Student: An arginine juts from a helix at this site, on a helix-turn-helix protein from Actinoplanes. The binder is an antibody Fv.

The target sequence: MITQRPAYDYAALGVAISKARRAAELTVEALGERSGVSRRHLIDIEQGNKKVSAGLLYAIAAGLGIDGGDLFREGYPDSARDS

The starting Fv: VH: QVQLVQSGAEVKKPGSSVKVSCKASGGTFFSPIISWVRQAPGQGLEWMGWINAVTGKTNYAQKFQGRVIITADESSNTAYMELNSLKSEDTAVYYCAKNLLFFNFKTGTPLGFALIIWGQGTMVTVSS VL: DIVLTQTPLSLPVSLGDQASISCRSSQSLLSSDGNTYLHWYLQKPGQSPKLLIYKVSNRYSGVPDRFSGSGSGTDFTLKISRVEAEDLGVYFCSQGNPNLELTFGAGTKLELK

Backbone model:
């Protein structure tokens, strides 16, 4: 029997980033400028198509004006959050 | 690290206006929302309002509505607070601070905020 | 608007004492998400205020564990288990909702006897 650790959910993280960005009324380009991330890279991140390093996650959170830990928790695997 | 650096002390006459600047330095990351807070000598803290530096949207405390104008220049990472029709009771230290937003990721709505990085303060003295 | 009432306004202590500061809100601060967005700031002499505790009980980065916050609804408390010289200054409670004004309590001055 192979035991696997739950993977971090980059799709959930991307949704969380997109929601927070829209609530702050920021364009993807504006958030990218504030976070040091290209527009194309941020689009991929919001769509869940790119992994996000811890350093980049905190840069995005800073650009949104939100707590990086709160944002990080949005990518926690569902199995870690249920029951 | 990121710092908020404010313009220097000012001495003003009653009836005039003052405009205090607040510049982010030490990084490319600038929180979109900046608050202004003042403190009269020996007194507590009064929140004056905030601005979303990207959209220009403001929210002013009712006490200052009609007298305060908060603006931002995104290209220079600088926010400004202008207070009009100055009176002696406007003598205070004026602070800028970055907002930290608490956010409900399920509903997509803001829940609250705190002030996490404060400028050094700008003393404004109003005297005749 | 929400009014925050701090007691006491002045709290004389000796170094090593336990200190307790109260903040009472004119209405419940419980949010729809079950959290409470009440914060504490410390302003040391000659300095800008700095965030100390957020959301009732969470210590901000670099804040020693001798500081603790508690409370719910309308009544909140900040405790210092053993006062040190660097803890002297004025403590403000605050609430901040983006849909409402940010408000501060009047402050509690922690000072030597």
């Amino acid at each position: 029997m192979i035991t696997q650790r739950p993977a971090y959910d980059y799709a959930a993280l991307g949704v969380a980033i997109s929601k927070a960005r829209r609530a702050a009324e920021l364009t993807v380009e504006a958030l990218g400028e504030r976070s040091g991330v290209s527009r194309r890279h941020l689009i991929d991140i919001e769509q869940g198509n790119k992994k996000v390093s811890a350093g980049l996650l905190y840069a995005i959170a800073a650009g949104l004006g939100i707590d990086g830990g709160d944002l990080f928790r949005e990518g926690y695997p569902d199995s870690a959050r249920d029951s | 690290q990121v710092q908020l650096v404010q313009s220097g002390a000012e001495v003003k006459k009653p009836g005039s206006s003052v405009k205090v600047s607040c510049k982010a330095s030490g990084g490319t990351f600038f929180s979109p929302i900046i608050s202004w807070v003042r403190q009269a000598p020996g007194q507590g803290l009064e929140w004056m309002g905030w601005i979303n530096a990207v959209t220009g949207k403001t929210n002013y405390a009712q006490k200052f509505q009609g007298r305060v104008i908060i603006t931002a220049d995104e290209s220079s990472n600088t926010a400004y607070m202008e207070l009009n029709s100055l009176k002696s009771e406007d003598t205070a230290v004026y602070y800028c601070a970055k907002n930290l937003l608490f956010f409900n990721f399920k509903t997509g709505t803001p829940l609250g905020f705190a002030l996490i990085i404060w400028g050094q303060g700008t003393m404004v003295t109003v005297s005749s | 608007d929400i009014v925050l009432t701090q007691t006491p306004l002045s709290l004389p202590v000796s170094l090593g004492d336990q200190a307790s500061i109260s903040c009472r809100s004119s209405q419940s601060l419980l949010s729809s998400d079950g959290n409470t967005y009440l914060h504490w700031y410390l302003q040391k002499p000659g300095q800008s205020p700095k965030l100390l505790i957020y959301k009732v009980s969470n210590r901000y980065s670099g804040v020693p564990d001798r500081f603790s916050g508690s409370g719910s609804g309308t009544d909140f408390t900040l405790k210092i288990s053993r006062v040190e010289a660097e803890d002297l200054g004025v403590y403000f409670c605050s609430q901040g909702n983006p849909n409402l004004e940010l408000t501060f309590g009047a402050g509690t001055k922690l000072e030597l006897k």

How do they meet?

Tutor: That arginine is Arg34. Target residues take no prefix, H: and L: mark the antibody's heavy and light chains, and numbering is sequential along each chain. Arg34 touches H:Phe29, H:Phe30 and H:Val54, and forms a salt bridge with the framework's H:Glu74. In CDR-H3, H:Leu101 makes a backbone hydrogen bond with Gly65, while H:Phe103 and H:Phe105 lie against target helices. All structures and binding effects here are computed, not measured.

Student: What comes of histidine in place of H:Phe30?

Tutor: It is predicted to stabilize the complex. This CDR-H1 position keeps its backbone hydrogen bond to Arg34 but stops leaning on it. H:Ser31 gains backbone bonds to Arg34 and Ala62, which may outweigh H:Phe29 leaving Ser35 and Ala59. This mutant becomes the template, the best design so far and the base for further swaps.

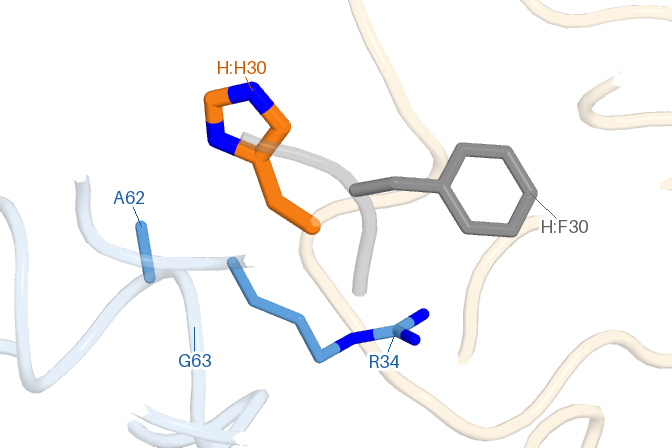
Histidine in place of H:Phe30 near Arg34 and Ala62, with the old side chain gray, the new one orange and target residues blue. Dashes in these pictures mark polar contacts in a single prediction; the text follows the consensus of the predictions, so the two can differ.

Student: And lysine in place of H:His30, with serine in place of H:Thr55?

Tutor: Together they are predicted to stabilize the complex. H:Lys30 keeps the Arg34 bond, rests against that arginine and adds a backbone bond with Ala62. In CDR-H2, H:Ser55 hydrogen-bonds to Glu25, which threonine only touches. Either swap could be responsible, and both enter the template.

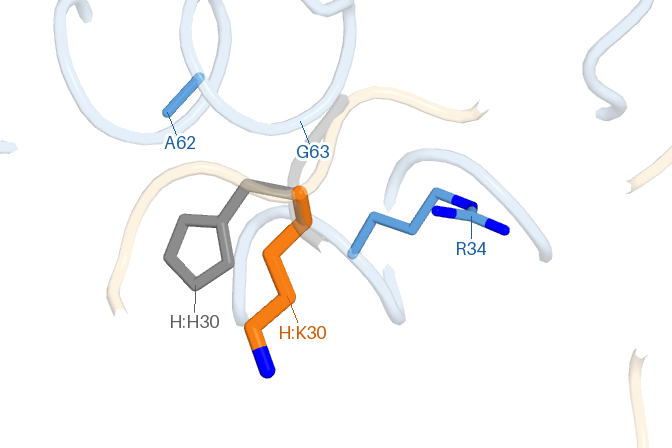
Lysine in place of H:His30, with Arg34, Ala62 and Gly63.

Student: What about arginine in place of H:Phe105?

Tutor: That swap is predicted to destabilize the complex, so it is dropped. The phenyl ring nestles among Ala16, Ile66, Asp70, Leu71 and the target's Glu74. Arginine retains only Glu74, with a salt bridge, and loses the backbone bond to Lys19. A charge pair apparently cannot replace that broad, largely nonpolar fit.

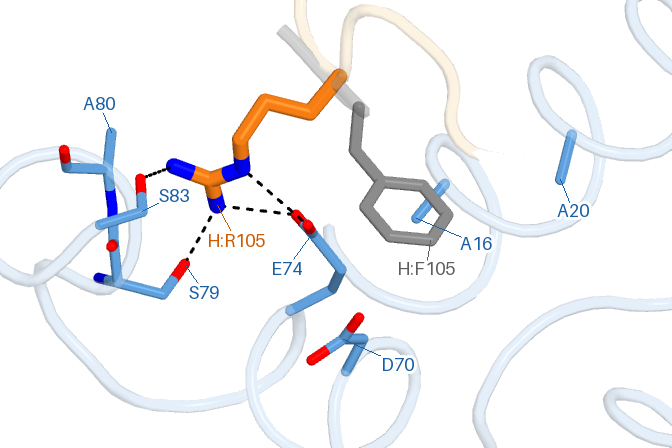
Arginine in place of H:Phe105, with the target's Ala16, Asp70 and Glu74.

Student: Lysine in place of H:Ser55, plus tryptophan in place of H:Lys106?

Tutor: This mutant is predicted to destabilize the complex strongly, and the template stands. H:Lys55 touches Glu25 but loses the hydrogen bond, and no salt bridge forms despite the opposite charges. H:Pro32 also leaves Leu26. In CDR-H3, tryptophan preserves the backbone bond to Lys19, although its bulk could still contribute.

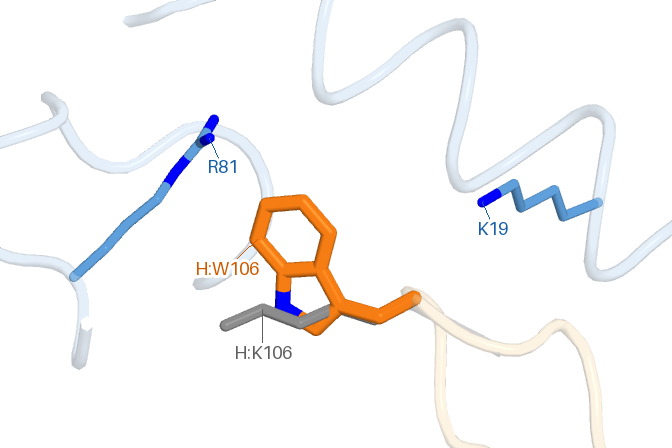
Tryptophan in place of H:Lys106, with Lys19 and Arg81.

Student: How about alanine in place of H:Gly108 and isoleucine in place of H:Pro110?

Tutor: The pair is predicted to stabilize the complex and is carried forward. Glycine only grazes Ala23, and proline has no lasting contact. Now H:Ala108 meets Lys19 and H:Ile110 covers Ala23. The added nonpolar contact between CDR-H3 and this helix plausibly outweighs the losses, which include H:Lys106's backbone bond to Lys19.

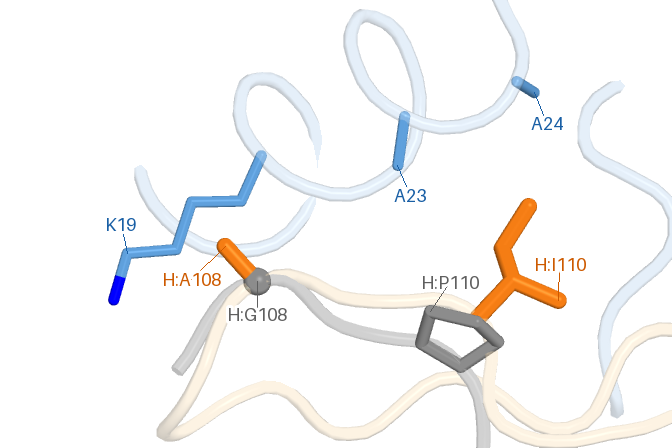
Alanine in place of H:Gly108 and isoleucine in place of H:Pro110, with Lys19, Ala23 and Ala24.

Student: What if lysine in place of H:Ser55 accompanies arginine in place of H:Phe105?

Tutor: They are predicted to destabilize the complex severely, and neither is kept. The Glu25 hydrogen bond disappears again. Arginine forms salt bridges with the target's Glu74 and Asp82, but lacks the ring's contacts with Ile66, Asp70 and Leu71. The setback exceeds that of arginine alone, which suggests a cost from H:Lys55, though the templates differ.

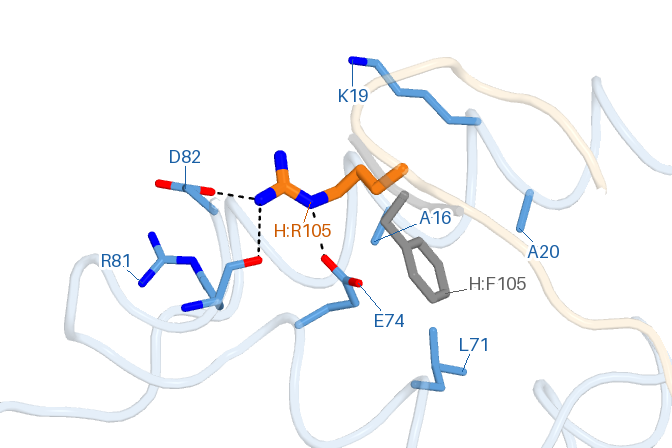
Arginine in place of H:Phe105, with the target's Ala16, Glu74 and Asp82.

Student: And serine in place of H:Lys106?

Tutor: Predicted stability is essentially unchanged. In this template lysine merely brushes Lys19, and serine makes no consistent contact, so there seems little to lose. Lysine stays.

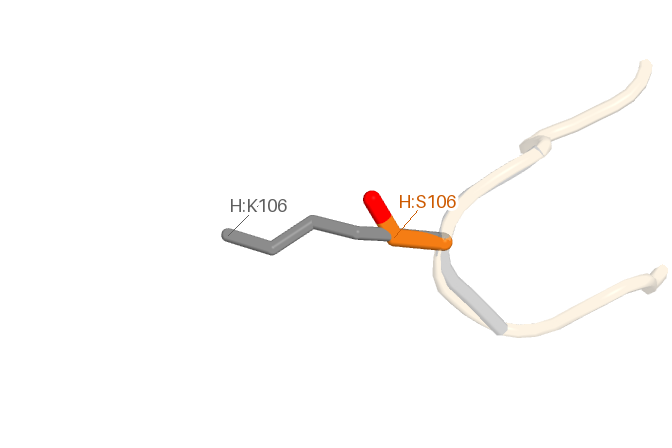
Serine in place of H:Lys106, with no target residue near enough to draw.

Student: What of threonine in place of H:Asn52, with valine in place of H:Ile110?

Tutor: These swaps are predicted to destabilize the complex greatly and are discarded. Asparagine, in CDR-H2, hydrogen-bonds to the Ala24 backbone, which threonine hardly reaches. Valine, a carbon smaller than isoleucine, loses Ala23, and CDR-H1 loses contacts with Ala62. Reach may matter at both positions, but their effects cannot be separated.

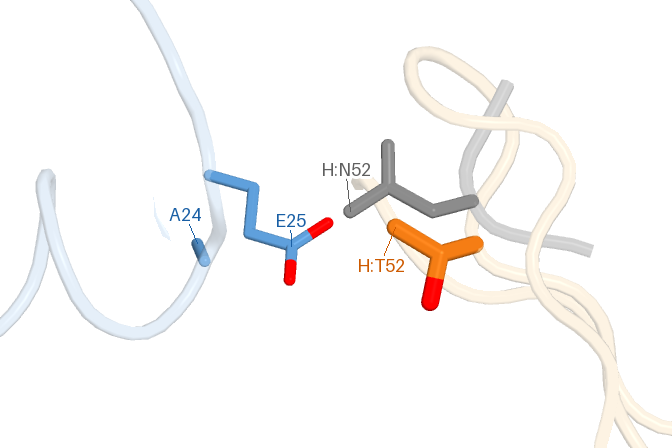
Threonine in place of H:Asn52, with Ala24 and Glu25.

Student: Isoleucine in place of H:Phe103, together with alanine in place of L:Tyr60?

Tutor: This mutant is predicted to stabilize the complex and becomes the template. Isoleucine keeps Ala20 and Ala23 and trades Lys19 for Ile66, a natural partner for an aliphatic side chain. H:Phe105 gains Ala20, and the backbone bond to Lys19 passes from it to H:Lys106. Neither residue at the CDR-L2 position steadily touches the target, so the heavy-chain swap is the likelier cause, though it is not isolated.

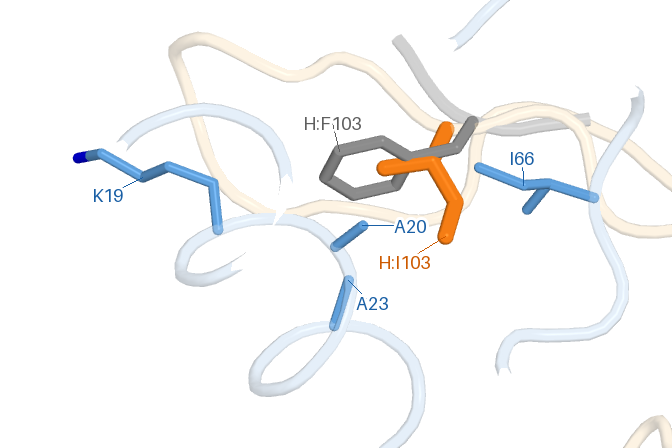
Isoleucine in place of H:Phe103, with Lys19, Ala20, Ala23 and Ile66.

Student: What about phenylalanine in place of H:Leu101 and glutamate in place of L:Tyr54?

Tutor: The combination is predicted to destabilize the complex sharply, so the template holds. Phenylalanine keeps the backbone bond with Gly65 but loses leucine's snug fit there. The framework tyrosine skims Asp67, while glutamate makes no steady contact and might be repelled by that acid. H:Lys30 also loses its Ala62 bond.

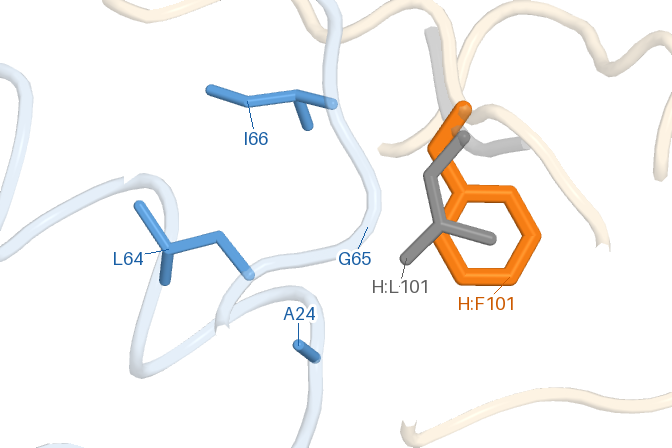
Phenylalanine in place of H:Leu101, with Leu64, Gly65 and Ile66.

Student: How does arginine in place of H:Ser31 fare?

Tutor: It is predicted to destabilize the complex, and serine remains. Where serine scarcely meets the target, arginine lies along Ala62 and Gly65 and hydrogen-bonds to the backbones of Gly65 and Ile66. However, H:Phe29 loses Gly65 and H:Lys30 loses its Ala62 bond. Arginine seems to gain its contacts at its neighbours' expense.

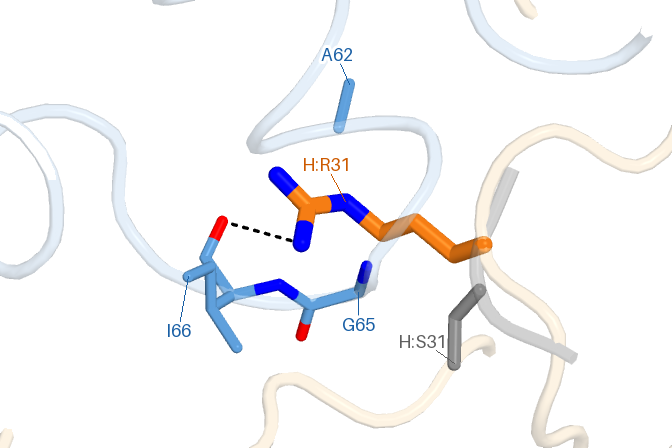
Arginine in place of H:Ser31, with Ala62, Gly65 and Ile66.

Student: And tryptophan in place of H:Phe29, with glutamate in place of H:Leu101?

Tutor: Jointly they are predicted to destabilize the complex, and both are dropped. Tryptophan keeps Ala62 and Gly65 and adds Ile66. Glutamate retains only the backbone bond with Gly65, and H:Ile110 slips off Ala23. Losing leucine's fit may cost more than the larger ring offers.

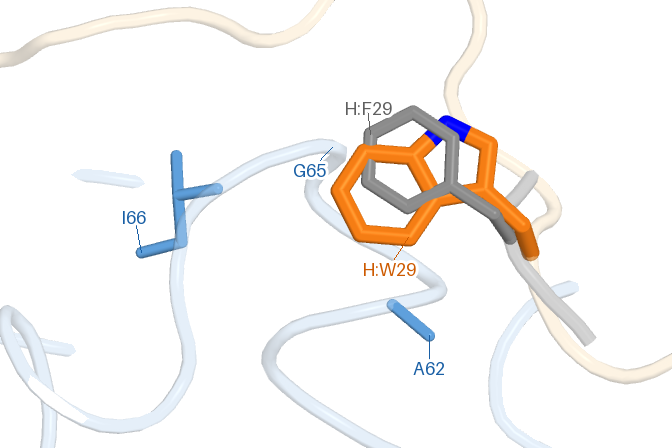
Tryptophan in place of H:Phe29, with Ala62, Gly65 and Ile66.

Student: Aspartate in place of H:Val54, plus tryptophan in place of H:Ala108?

Tutor: This pair is predicted to destabilize the complex heavily and is set aside. Aspartate keeps valine's contact with Leu26 and adds a salt bridge to Arg34, while tryptophan still touches Lys19. Yet H:Phe105 loses Ile66 and Asp70. Perhaps tryptophan displaces CDR-H3, or aspartate pays to shed water beside a leucine.

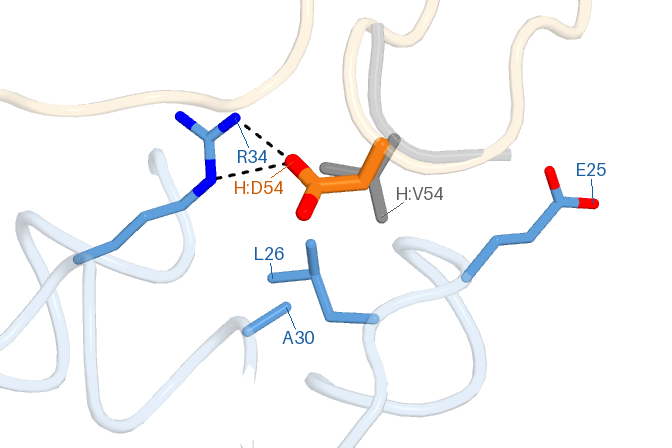
Aspartate in place of H:Val54, with Leu26, Ala30 and Arg34.

Student: What does tyrosine in place of H:Leu100 do?

Tutor: It is predicted to destabilize the complex, so leucine stays in CDR-H3. Tyrosine keeps Ile66 and adds hydrogen bonds to Asp67's side chain and backbone. Elsewhere, H:Phe29 loses Ala62 and H:Glu74 nears the like-charged Glu33. Those may be the price, but the contacts give no clear explanation.

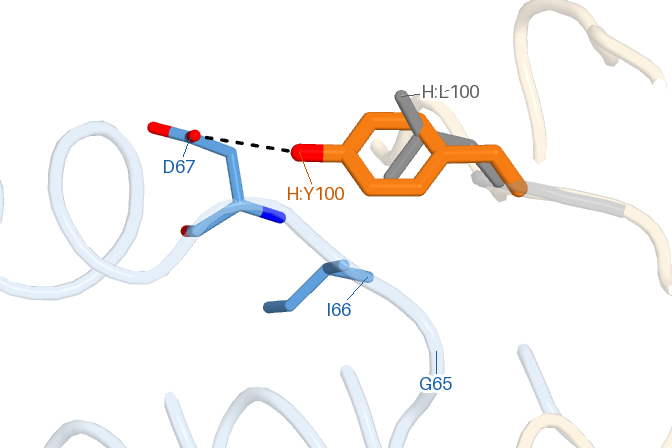
Tyrosine in place of H:Leu100, with Gly65, Ile66 and Asp67.

Student: And glycine in place of H:Leu100, with tryptophan in place of H:Leu101?

Tutor: That mutant is predicted to destabilize the complex by a wide margin and is not adopted. Glycine has no side chain to offer Ile66. Tryptophan reaches Ala24 and keeps the backbone bond, but no longer sits against Gly65. Both swaps plausibly loosen the hold on this target loop.

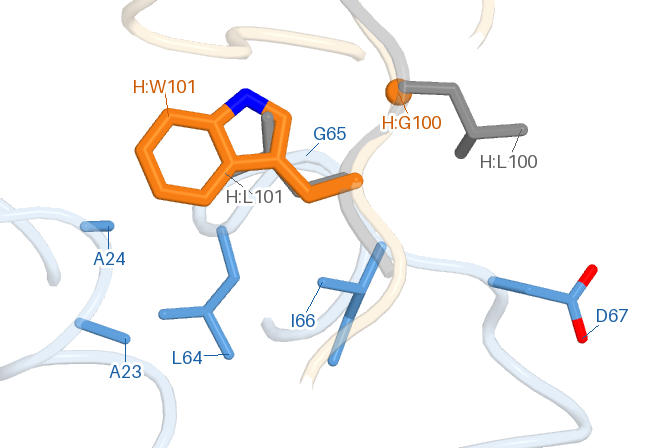
Glycine in place of H:Leu100 and tryptophan in place of H:Leu101, with Ala24, Gly65 and Ile66.

Student: How about threonine in place of H:Ile34 and glycine in place of L:Leu102?

Tutor: The complex is predicted to be about as stable as before, and the template is unchanged. These CDR-H1 and CDR-L3 positions lack persistent target contacts before and after, which probably explains it.

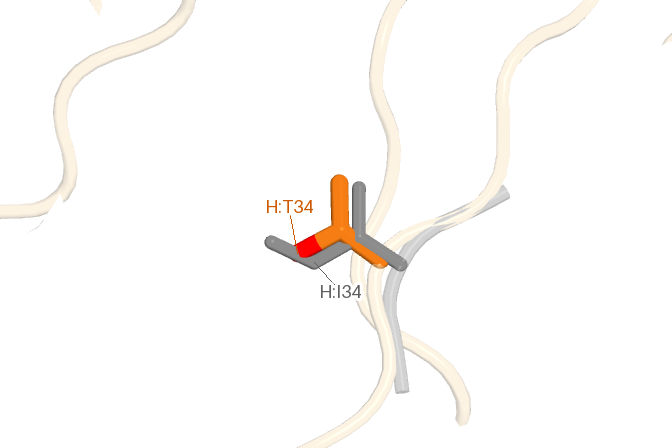
Threonine in place of H:Ile34, with no target residue close enough to show.

Student: Which design is best overall?

Tutor: The current template, carrying H:Lys30, H:Ser55, H:Ile103, H:Ala108, H:Ile110 and L:Ala60. Its complex is predicted to be far more stable than the starting one, and its interface is modelled with confidence.

Its sequence: VH: QVQLVQSGAEVKKPGSSVKVSCKASGGTFKSPIISWVRQAPGQGLEWMGWINAVSGKTNYAQKFQGRVIITADESSNTAYMELNSLKSEDTAVYYCAKNLLFINFKTATILGFALIIWGQGTMVTVSS VL: DIVLTQTPLSLPVSLGDQASISCRSSQSLLSSDGNTYLHWYLQKPGQSPKLLIYKVSNRASGVPDRFSGSGSGTDFTLKISRVEAEDLGVYFCSQGNPNLELTFGAGTKLELK

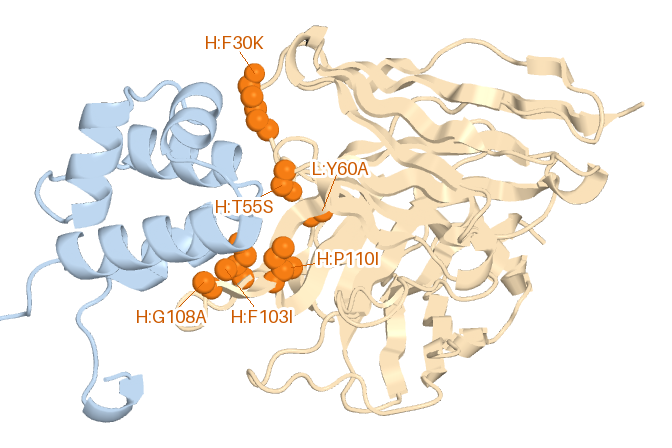
The whole final complex, with the target pale blue, the binder pale orange and side chains that differ from the start as orange spheres.

Student: So what does this target want from a binder?

Tutor: The predictions favor a closely fitted, nonpolar CDR-H3. That means a phenyl ring at H:Phe105 among Ala16, Ile66 and Leu71, with H:Leu100 and H:Leu101 against Ile66 and Gly65. Branched H:Ile103 and H:Ile110, with small H:Ala108, suit the helix bearing Lys19 and Ala23.

Around that core, they favor compact hydrogen-bonding side chains, H:Asn52 for the Ala24 backbone and H:Ser55 for Glu25. H:Lys30 lies along Arg34, with backbone bonds to it and Ala62, beside a small H:Ser31. Many of these preferences come from paired swaps and remain tentative.

They argue against charge at H:Phe105 and, less certainly, at H:Val54, H:Ser55 or H:Leu101, and against bulkier residues at H:Ser31, H:Leu100, H:Leu101 or H:Ala108. Above all, they favor preserving the nonpolar fit and backbone pairing over adding a salt bridge or hydrogen bond that disturbs them.